Researcher: The target is a bacterial F420-non-reducing hydrogenase iron-sulfur subunit D domain-containing protein.

Target sequence: MDIRKRSLALFYCQNVPQSGIKQRQGLEKLYGPSIKLFPLPCSGRLEPLHLLRALEEFADAAYVVTCPEGACRYFEGNLRARKRVELARKIIASIGLEEDRVGIVMNEKERQKSLADFAKELMSRVSGLRPSPVLRPRTGFEDPERKQGDKL

Starting nanobody: QVQLVESGGGLVQAGGSLRLSCAASGFTSGFYVMAWYRQAPGKEREWVAAIITDSGRTRYADSVKGRFTISRDNAKNTVYLQMNSLKPEDTAVYYCNVLELINPDDYGDYWGQGTQVTVSA

Computed backbone of the complex, before any changes:
Amino acid sequence: MDIRKRSLALFYCQNVPQSGIKQRQGLEKLYGPSIKLFPLPCSGRLEPLHLLRALEEFADAAYVVTCPEGACRYFEGNLRARKRVELARKIIASIGLEEDRVGIVMNEKERQKSLADFAKELMSRVSGLRPSPVLRPRTGFEDPERKQGDKL
Amino acid sequence: QVQLVESGGGLVQAGGSLRLSCAASGFTSGFYVMAWYRQAPGKEREWVAAIITDSGRTRYADSVKGRFTISRDNAKNTVYLQMNSLKPEDTAVYYCNVLELINPDDYGDYWGQGTQVTVSA
Repeated sequence: MDIRKRSLALFYCQNVPQSGIKQRQGLEKLYGPSIKLFPLPCSGRLEPLHLLRALEEFADAAYVVTCPEGACRYFEGNLRARKRVELARKIIASIGLEEDRVGIVMNEKERQKSLADFAKELMSRVSGLRPSPVLRPRTGFEDPERKQGDKL
Repeated sequence: QVQLVESGGGLVQAGGSLRLSCAASGFTSGFYVMAWYRQAPGKEREWVAAIITDSGRTRYADSVKGRFTISRDNAKNTVYLQMNSLKPEDTAVYYCNVLELINPDDYGDYWGQGTQVTVSA
């Protein structure tokens, strides 16, 4: 049994319900170092580098929650975010990582979920991933030039 | 416009070596990832190795680690795969892949035609 918790970088549109500073702080307290939360003014501000940097530095998975319908320029912002997530998925696949370490969750029209709801769902999903081979523990030695090429 | 041309495949005995080349043209200096994949008959395509252009960092599949080396000649826009200690299990068509970052909203995903590598017992 692998007792090490998987980690999630969660990028989210700040218009997601119940996503203010207090709710973010509460989630960070609840999940501890297993989650990092990154508010975006809207989904269209996401860049692929945000996702890749998170995977390189600390996260087993990086996910984006889109703006709810009516909160911003829904079609353009969400379309842009989908394309950028797809680029990030292609990049990690090209270096041998599972594509499902990067994803996007569309804010559904039918019932809007809170930030806590998305976090709970995604943390459960991430728990099924194998530990990222890119995230190496620092065990008393660090190669400044990364000659082995095990990282992004 | 964009072209990838693989070369260097062939027939080799187990324990031997081959060097694959992938000459890339029609790209800007903004390549992000250059990779090798392989596909044996009846099997799914398998990622083998990659090199990240901005850092020079490399990664390898566990099955080839220590035997294969990926490298890049930036001046010639060419990526190489040095394959040593070849095994019959390495027999496959090898494909060069380039993922080109065009802008944050778009990318190019380009594949060569493949080069056959056959390793006899």

Modeller: All the structures and outcomes here are computed predictions, not measurements.

Researcher: Numbering along each chain sequentially, what does the binder's Asp105 to Glu do in CDR3?

Modeller: It ranks higher and becomes the running best. Asp105 forms a salt bridge with the target's Arg84. Glu keeps that, adds one with Arg80, and packs against both arginines and Lys83. Its extra methylene probably carries the negative charge further into this basic patch.

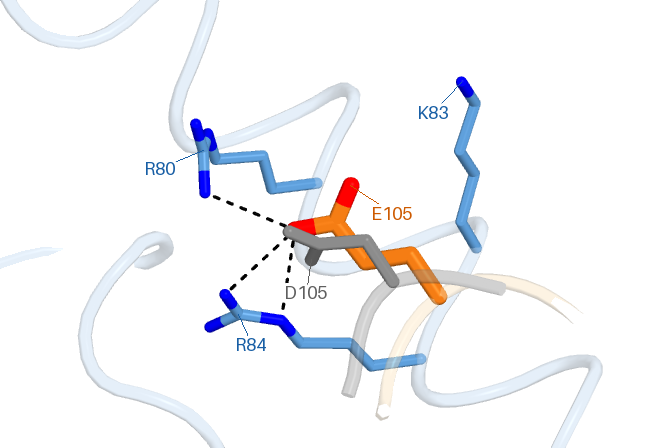
Asp105 to Glu beside Arg80, Lys83 and Arg84, with the old side chain gray, the new one orange and target residues blue. Throughout, dashed lines are the polar contacts of just the one model drawn; the text follows the consensus of the predictions, so the two can differ.

Researcher: With Glu105 in place, what about Ile52 to Asp in CDR2 and Leu101 to Phe in CDR3?

Modeller: The pair ranks far worse. In the running best, Ile52 rests on the target's Ile95 and Leu101 on its Leu87, but the variant has no reliable docking position. A charge beside a hydrophobic surface or a bulky ring could each be responsible.

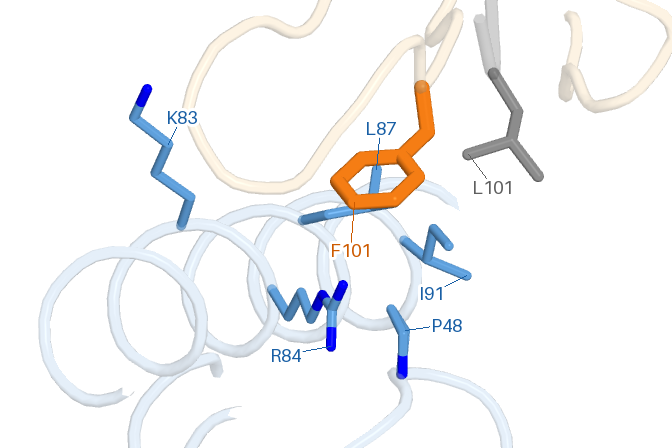
Leu101 to Phe, overlaid on the earlier pose, near target Leu87 and Ile91.

Researcher: And the binder's Glu105 to Tyr?

Modeller: That is a large predicted loss. Tyr hydrogen-bonds to the target's Arg84 and lies against it, but the salt bridges disappear, along with the packing on Arg80 and Lys83. A neutral ring seems a poor substitute for an acid here.

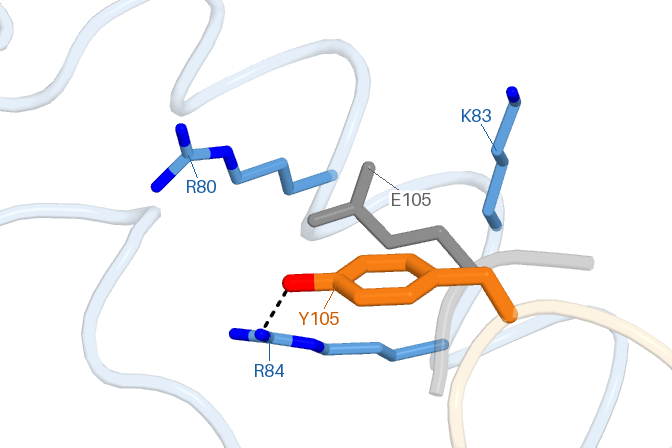
Glu105 to Tyr beside target Arg80, Lys83 and Arg84.

Researcher: How do Ile52 to Thr and Arg59 to Tyr fare together in CDR2?

Modeller: They rank about level with the running best, which stays. The smaller Thr52 only grazes the target's Ile95. Tyr59 still packs against Ile95 but lacks the arginine's hydrogen bond to its backbone. Neither the full Ile52 contact nor that bond looks essential in this combination.

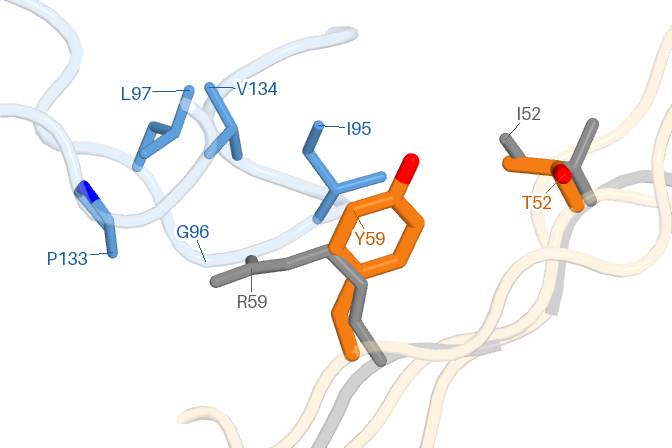
Arg59 to Tyr and Ile52 to Thr around target Ile95, Gly96 and Leu97.

Researcher: What comes of Ala50 to Gly in CDR2 with Leu99 to Gln in CDR3?

Modeller: Binding is predicted to weaken sharply. Ala50 only brushes the target's Ser94 and Ile95, whereas Leu99 packs on Lys90 and Ile91. The variant cannot be placed with confidence. A polar amide may spoil that hydrophobic contact, though glycine could also loosen the binder's own structure.

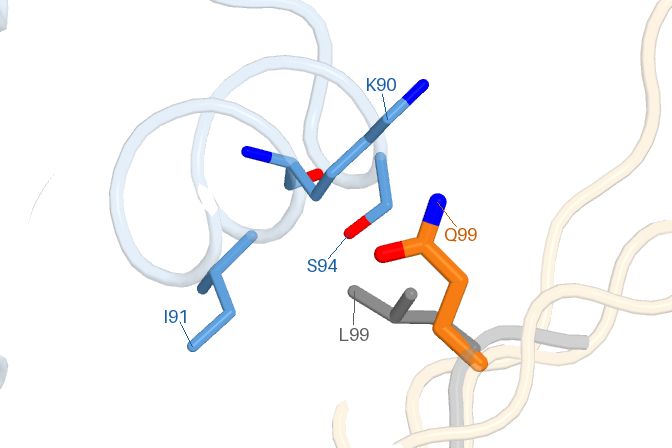
Leu99 to Gln, superimposed on the earlier pose, with target Lys90, Ile91 and Ser94.

Researcher: Next are the binder's Arg59 to Lys and Leu101 to Thr.

Modeller: This variant ranks lower. Lys59 loses the backbone hydrogen bond to the target's Ile95 and hardly reaches that residue, while Thr101 makes only glancing contact with Leu87. The binder's Tyr37 gains a hydrogen bond to the Ala93 backbone and its Leu99 now packs on Ser94, apparently too little to compensate.

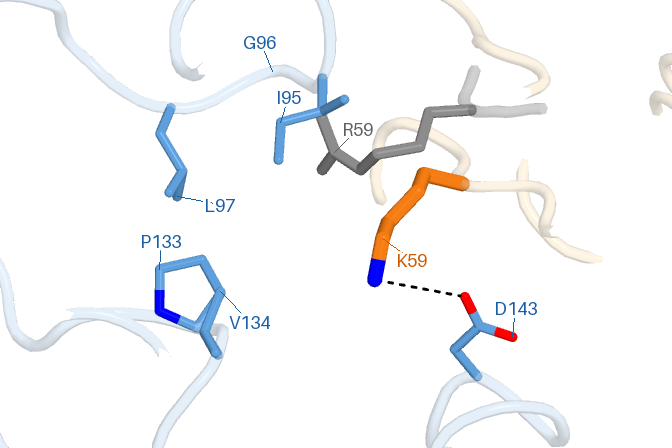
Arg59 to Lys near target Ile95, Gly96 and Leu97.

Researcher: What about Arg59 to Thr alongside Pro104 to Thr in CDR3?

Modeller: The ranking is essentially unchanged, so neither is kept. Thr59 preserves the hydrogen bond to the target's Ile95 backbone but gives up the packing. Thr104 lies against Pro48 as the proline does, and adds packing and a hydrogen bond with Arg84. The effects may cancel, or both may be small.

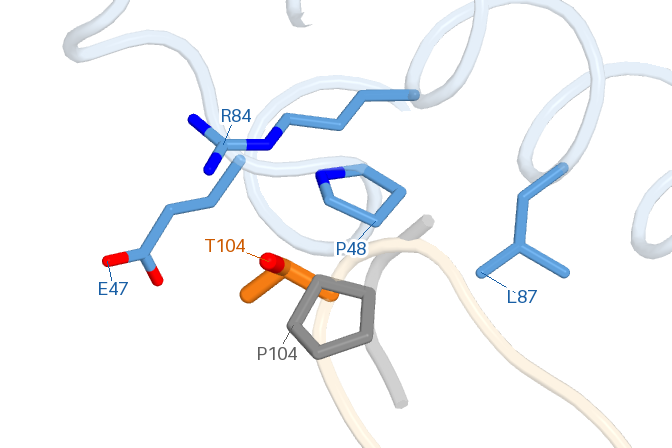
Pro104 to Thr among target Glu47, Pro48, Arg84 and Leu87.

Researcher: Suppose CDR3 takes Leu101 to Tyr and Glu105 to Trp.

Modeller: It ranks much lower. Tyr101 maintains contact with the target's Leu87. Trp105 lies against Arg80 and Lys83 but cannot form salt bridges, and the binder's Pro104 leaves Pro48, although its Ala50 gains packing on Ile95. Losing the acid is a plausible cause, given the result for Tyr105, but Tyr101 may contribute.

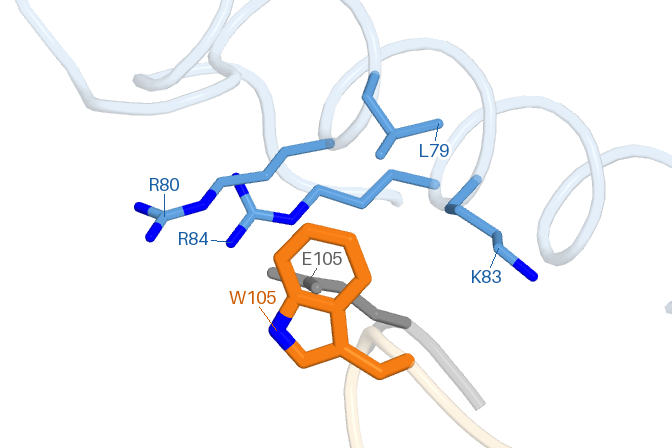
Glu105 to Trp beside target Arg80, Lys83 and Arg84.

Researcher: And Ile52 to Ala, paired with Tyr107 to Leu in CDR3?

Modeller: The predicted loss is large. In the running best, Ile52 touches the target's Ile95 and the Tyr107 ring spreads across Glu86, Leu87 and Lys90. With both side chains reduced, no dependable binding arrangement emerges. Leucine may cover that stretch of helix poorly, but its effect cannot be separated from the alanine's.

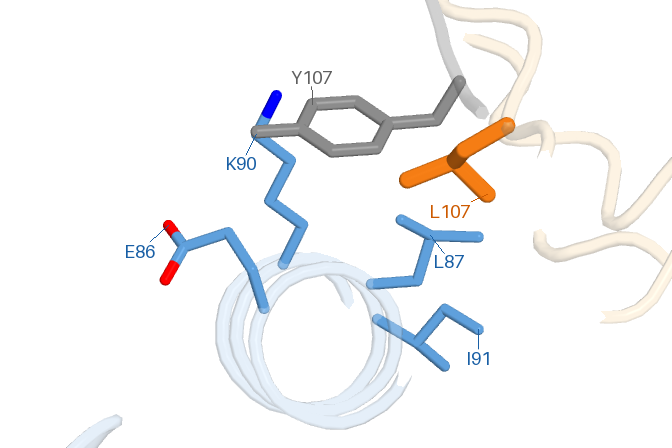
Tyr107 to Leu near target Glu86, Leu87, Lys90 and Ile91.

Researcher: How about Val33 to Ile in CDR1 and Asp109 to Ile in CDR3?

Modeller: They are predicted to strengthen binding, and both enter the running best. Val33 packs on the target's Ser94, and the longer Ile33 also reaches Ile95. Position 109 trades a salt bridge with Lys90 for packing against it. The binder's Ala50 also settles on Ile95, and its Leu99 on Ser94. Fuller nonpolar coverage of the helix probably outweighs the lost charge pair, though neither edit can be credited alone.

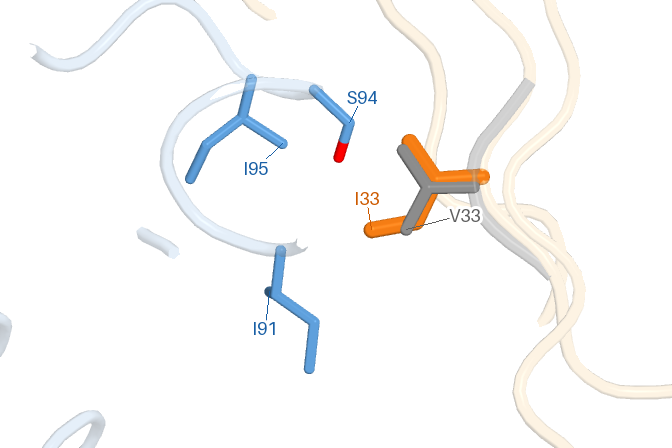
Val33 to Ile with target Ile91, Ser94 and Ile95.

Researcher: On that new design, what does the binder's Ala50 to Phe do?

Modeller: It ranks far lower. The alanine's methyl group sits against the target's Ile95, and with Phe there the complex has no convincing pose. The space is probably too tight for a ring.

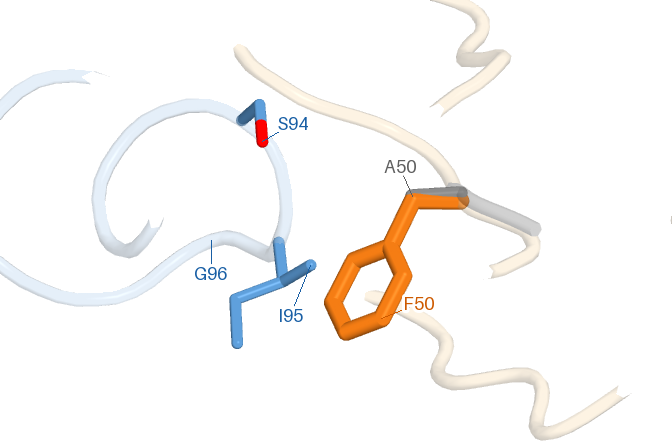
Ala50 to Phe, laid over the earlier pose, beside target Ser94, Ile95 and Gly96.

Researcher: What happens with the binder's Arg59 to Tyr and Leu99 to Tyr?

Modeller: Predicted binding weakens greatly. Arg59 normally holds the target's Ile95, and Leu99 nestles against Lys90, Ile91 and Ser94, but this variant's placement is uncertain. Since Tyr59 is tolerated in an earlier combination, suspicion falls on the bulkier Tyr99, though the surrounding residues differ.

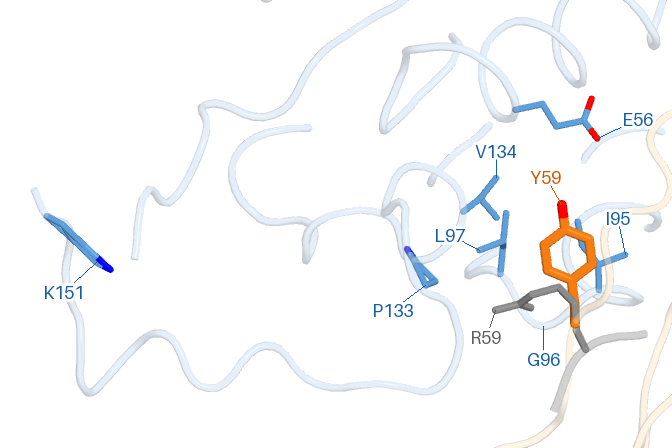
Arg59 to Tyr near target Ile95, Leu97, Pro133 and Val134.

Researcher: And Arg59 to Lys by itself?

Modeller: It ranks about the same and is not carried forward. Lys packs on the target's Ile95 without the backbone hydrogen bond. The binder's Ala50 also loses its packing on Ile95, and its Arg57 loses a salt bridge with Glu56, so these contacts seem dispensable here. That points to Thr101 as the likelier problem in the earlier Lys59 pair.

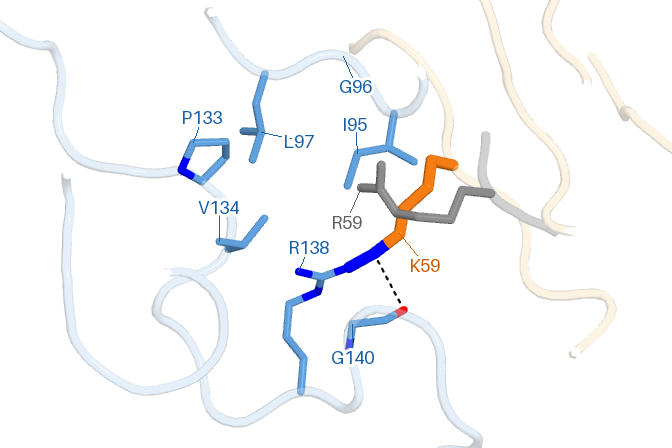
Arg59 to Lys with target Ile95, Gly96, Pro133 and Val134.

Researcher: What about the binder's Arg59 to Trp with Leu99 to Tyr?

Modeller: That ranks far worse. Trp59 keeps the hydrogen bond and packing with the target's Ile95 and extends to Leu97, Pro133 and Val134. Tyr99 leaves Lys90, lies on Ile91, Ser94 and Ile95, and hydrogen-bonds to Ser94. But the binder moves: its Phe31 meets the target's Leu49, Leu52 and Arg53, while its Ile33 and Trp47 lose their interactions with Ser94 and its Ala50 slips off Ile95. The new contacts seem to come at the expense of the original fit.

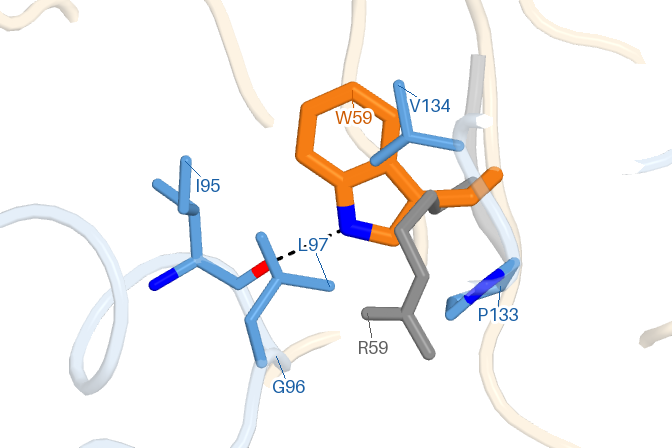
Arg59 to Trp, with the old binder laid onto the new pose, near target Ile95, Leu97, Pro133 and Val134.

Researcher: And Arg59 to Val alone?

Modeller: It gives a large predicted loss. Val leaves the target's Ile95 for Pro133 and Val134, and the binder shifts. Its Ile33 and Trp47 lose their hold on Ser94, and its Arg57 no longer pairs with Glu56. Instead, its Tyr37 bonds to the Ser94 backbone, Ile52 meets Glu56 and Asp54 pairs with Arg53. Valine may fail because it has neither the reach of Lys or Tyr nor the hydrogen-bonding hydroxyl of Thr.

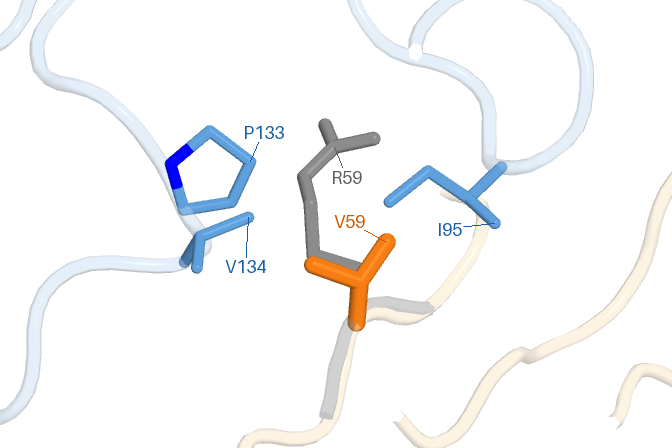
Arg59 to Val, with the old binder aligned to the new pose, beside target Ile95, Pro133 and Val134.

Researcher: How do Leu101 to Ile and Gly108 to Asn fare in CDR3?

Modeller: They bring a predicted gain and join the running best. Leu101 at this stage packs on the target's Ile91, whereas Ile101 spans Leu87 and Ile91, suggesting that its shape suits this hydrophobic patch. Neither Gly nor Asn at 108 touches the target consistently, so contacts cannot explain any contribution from that edit.

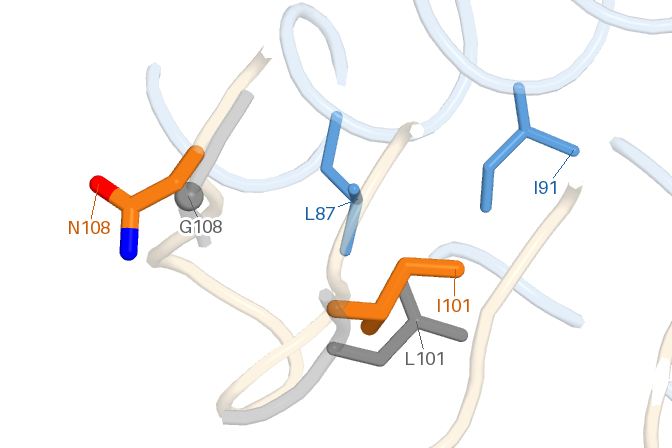
Leu101 to Ile and Gly108 to Asn, with target Leu87 and Ile91.

Researcher: And the binder's Tyr107 to Phe?

Modeller: The ranking holds steady, and Tyr stays. Phe covers the target's Glu86, Leu87 and Lys90 just as Tyr does, which suggests that the ring supplies the contact and the hydroxyl adds little.

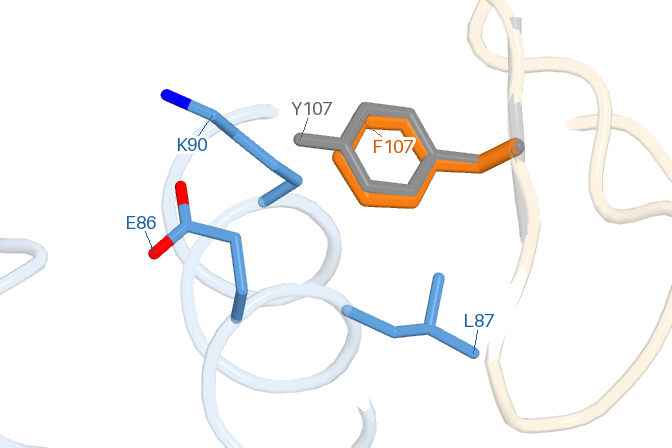
Tyr107 to Phe against target Glu86, Leu87 and Lys90.

Researcher: Which design is best overall?

Modeller: The one carrying Val33 to Ile, Leu101 to Ile, Asp105 to Glu, Gly108 to Asn and Asp109 to Ile. It ranks far higher than the start, and its interface is predicted with confidence.

Final nanobody: QVQLVESGGGLVQAGGSLRLSCAASGFTSGFYIMAWYRQAPGKEREWVAAIITDSGRTRYADSVKGRFTISRDNAKNTVYLQMNSLKPEDTAVYYCNVLEIINPEDYNIYWGQGTQVTVSA

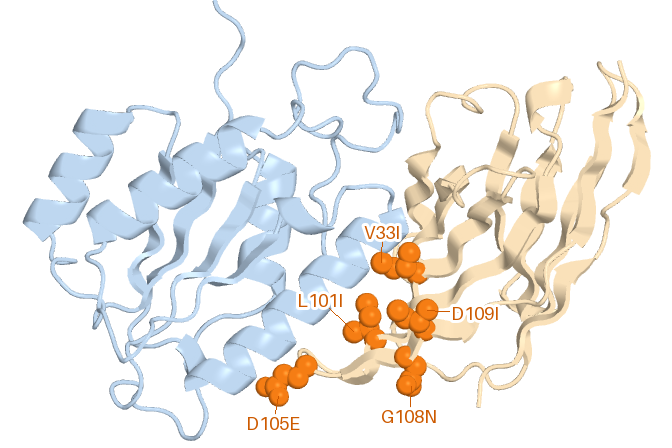
The final complex, with the target pale blue, the binder pale orange and side chains that differ from the start as orange spheres.

Researcher: So what does this target want from a binder?

Modeller: The predictions favor an acid with reach at binder position 105, where Glu meets the target's Arg80, Lys83 and Arg84. Along the helix from Leu87 to Ile95, they favor close nonpolar packing from the binder's Ile33, Leu99, Ile101 and Ile109, although the isoleucines arrive in paired edits. Either Tyr or Phe suits position 107.

Near the helix's end, the favored fit keeps the binder's framework Trp47 bonded to the target's Ser94 backbone, with a small Ala50 against Ile95. Binder position 59 works with Arg or Lys, and with Tyr or Thr in the tolerated pairs.

The predictions disfavor aromatics in place of Glu105, Phe at 50 and Val at 59. With less certainty, because those edits come in pairs, they also argue against replacing Leu99 with Gln or Tyr, putting Thr or a ring at 101, and removing the ring at 107.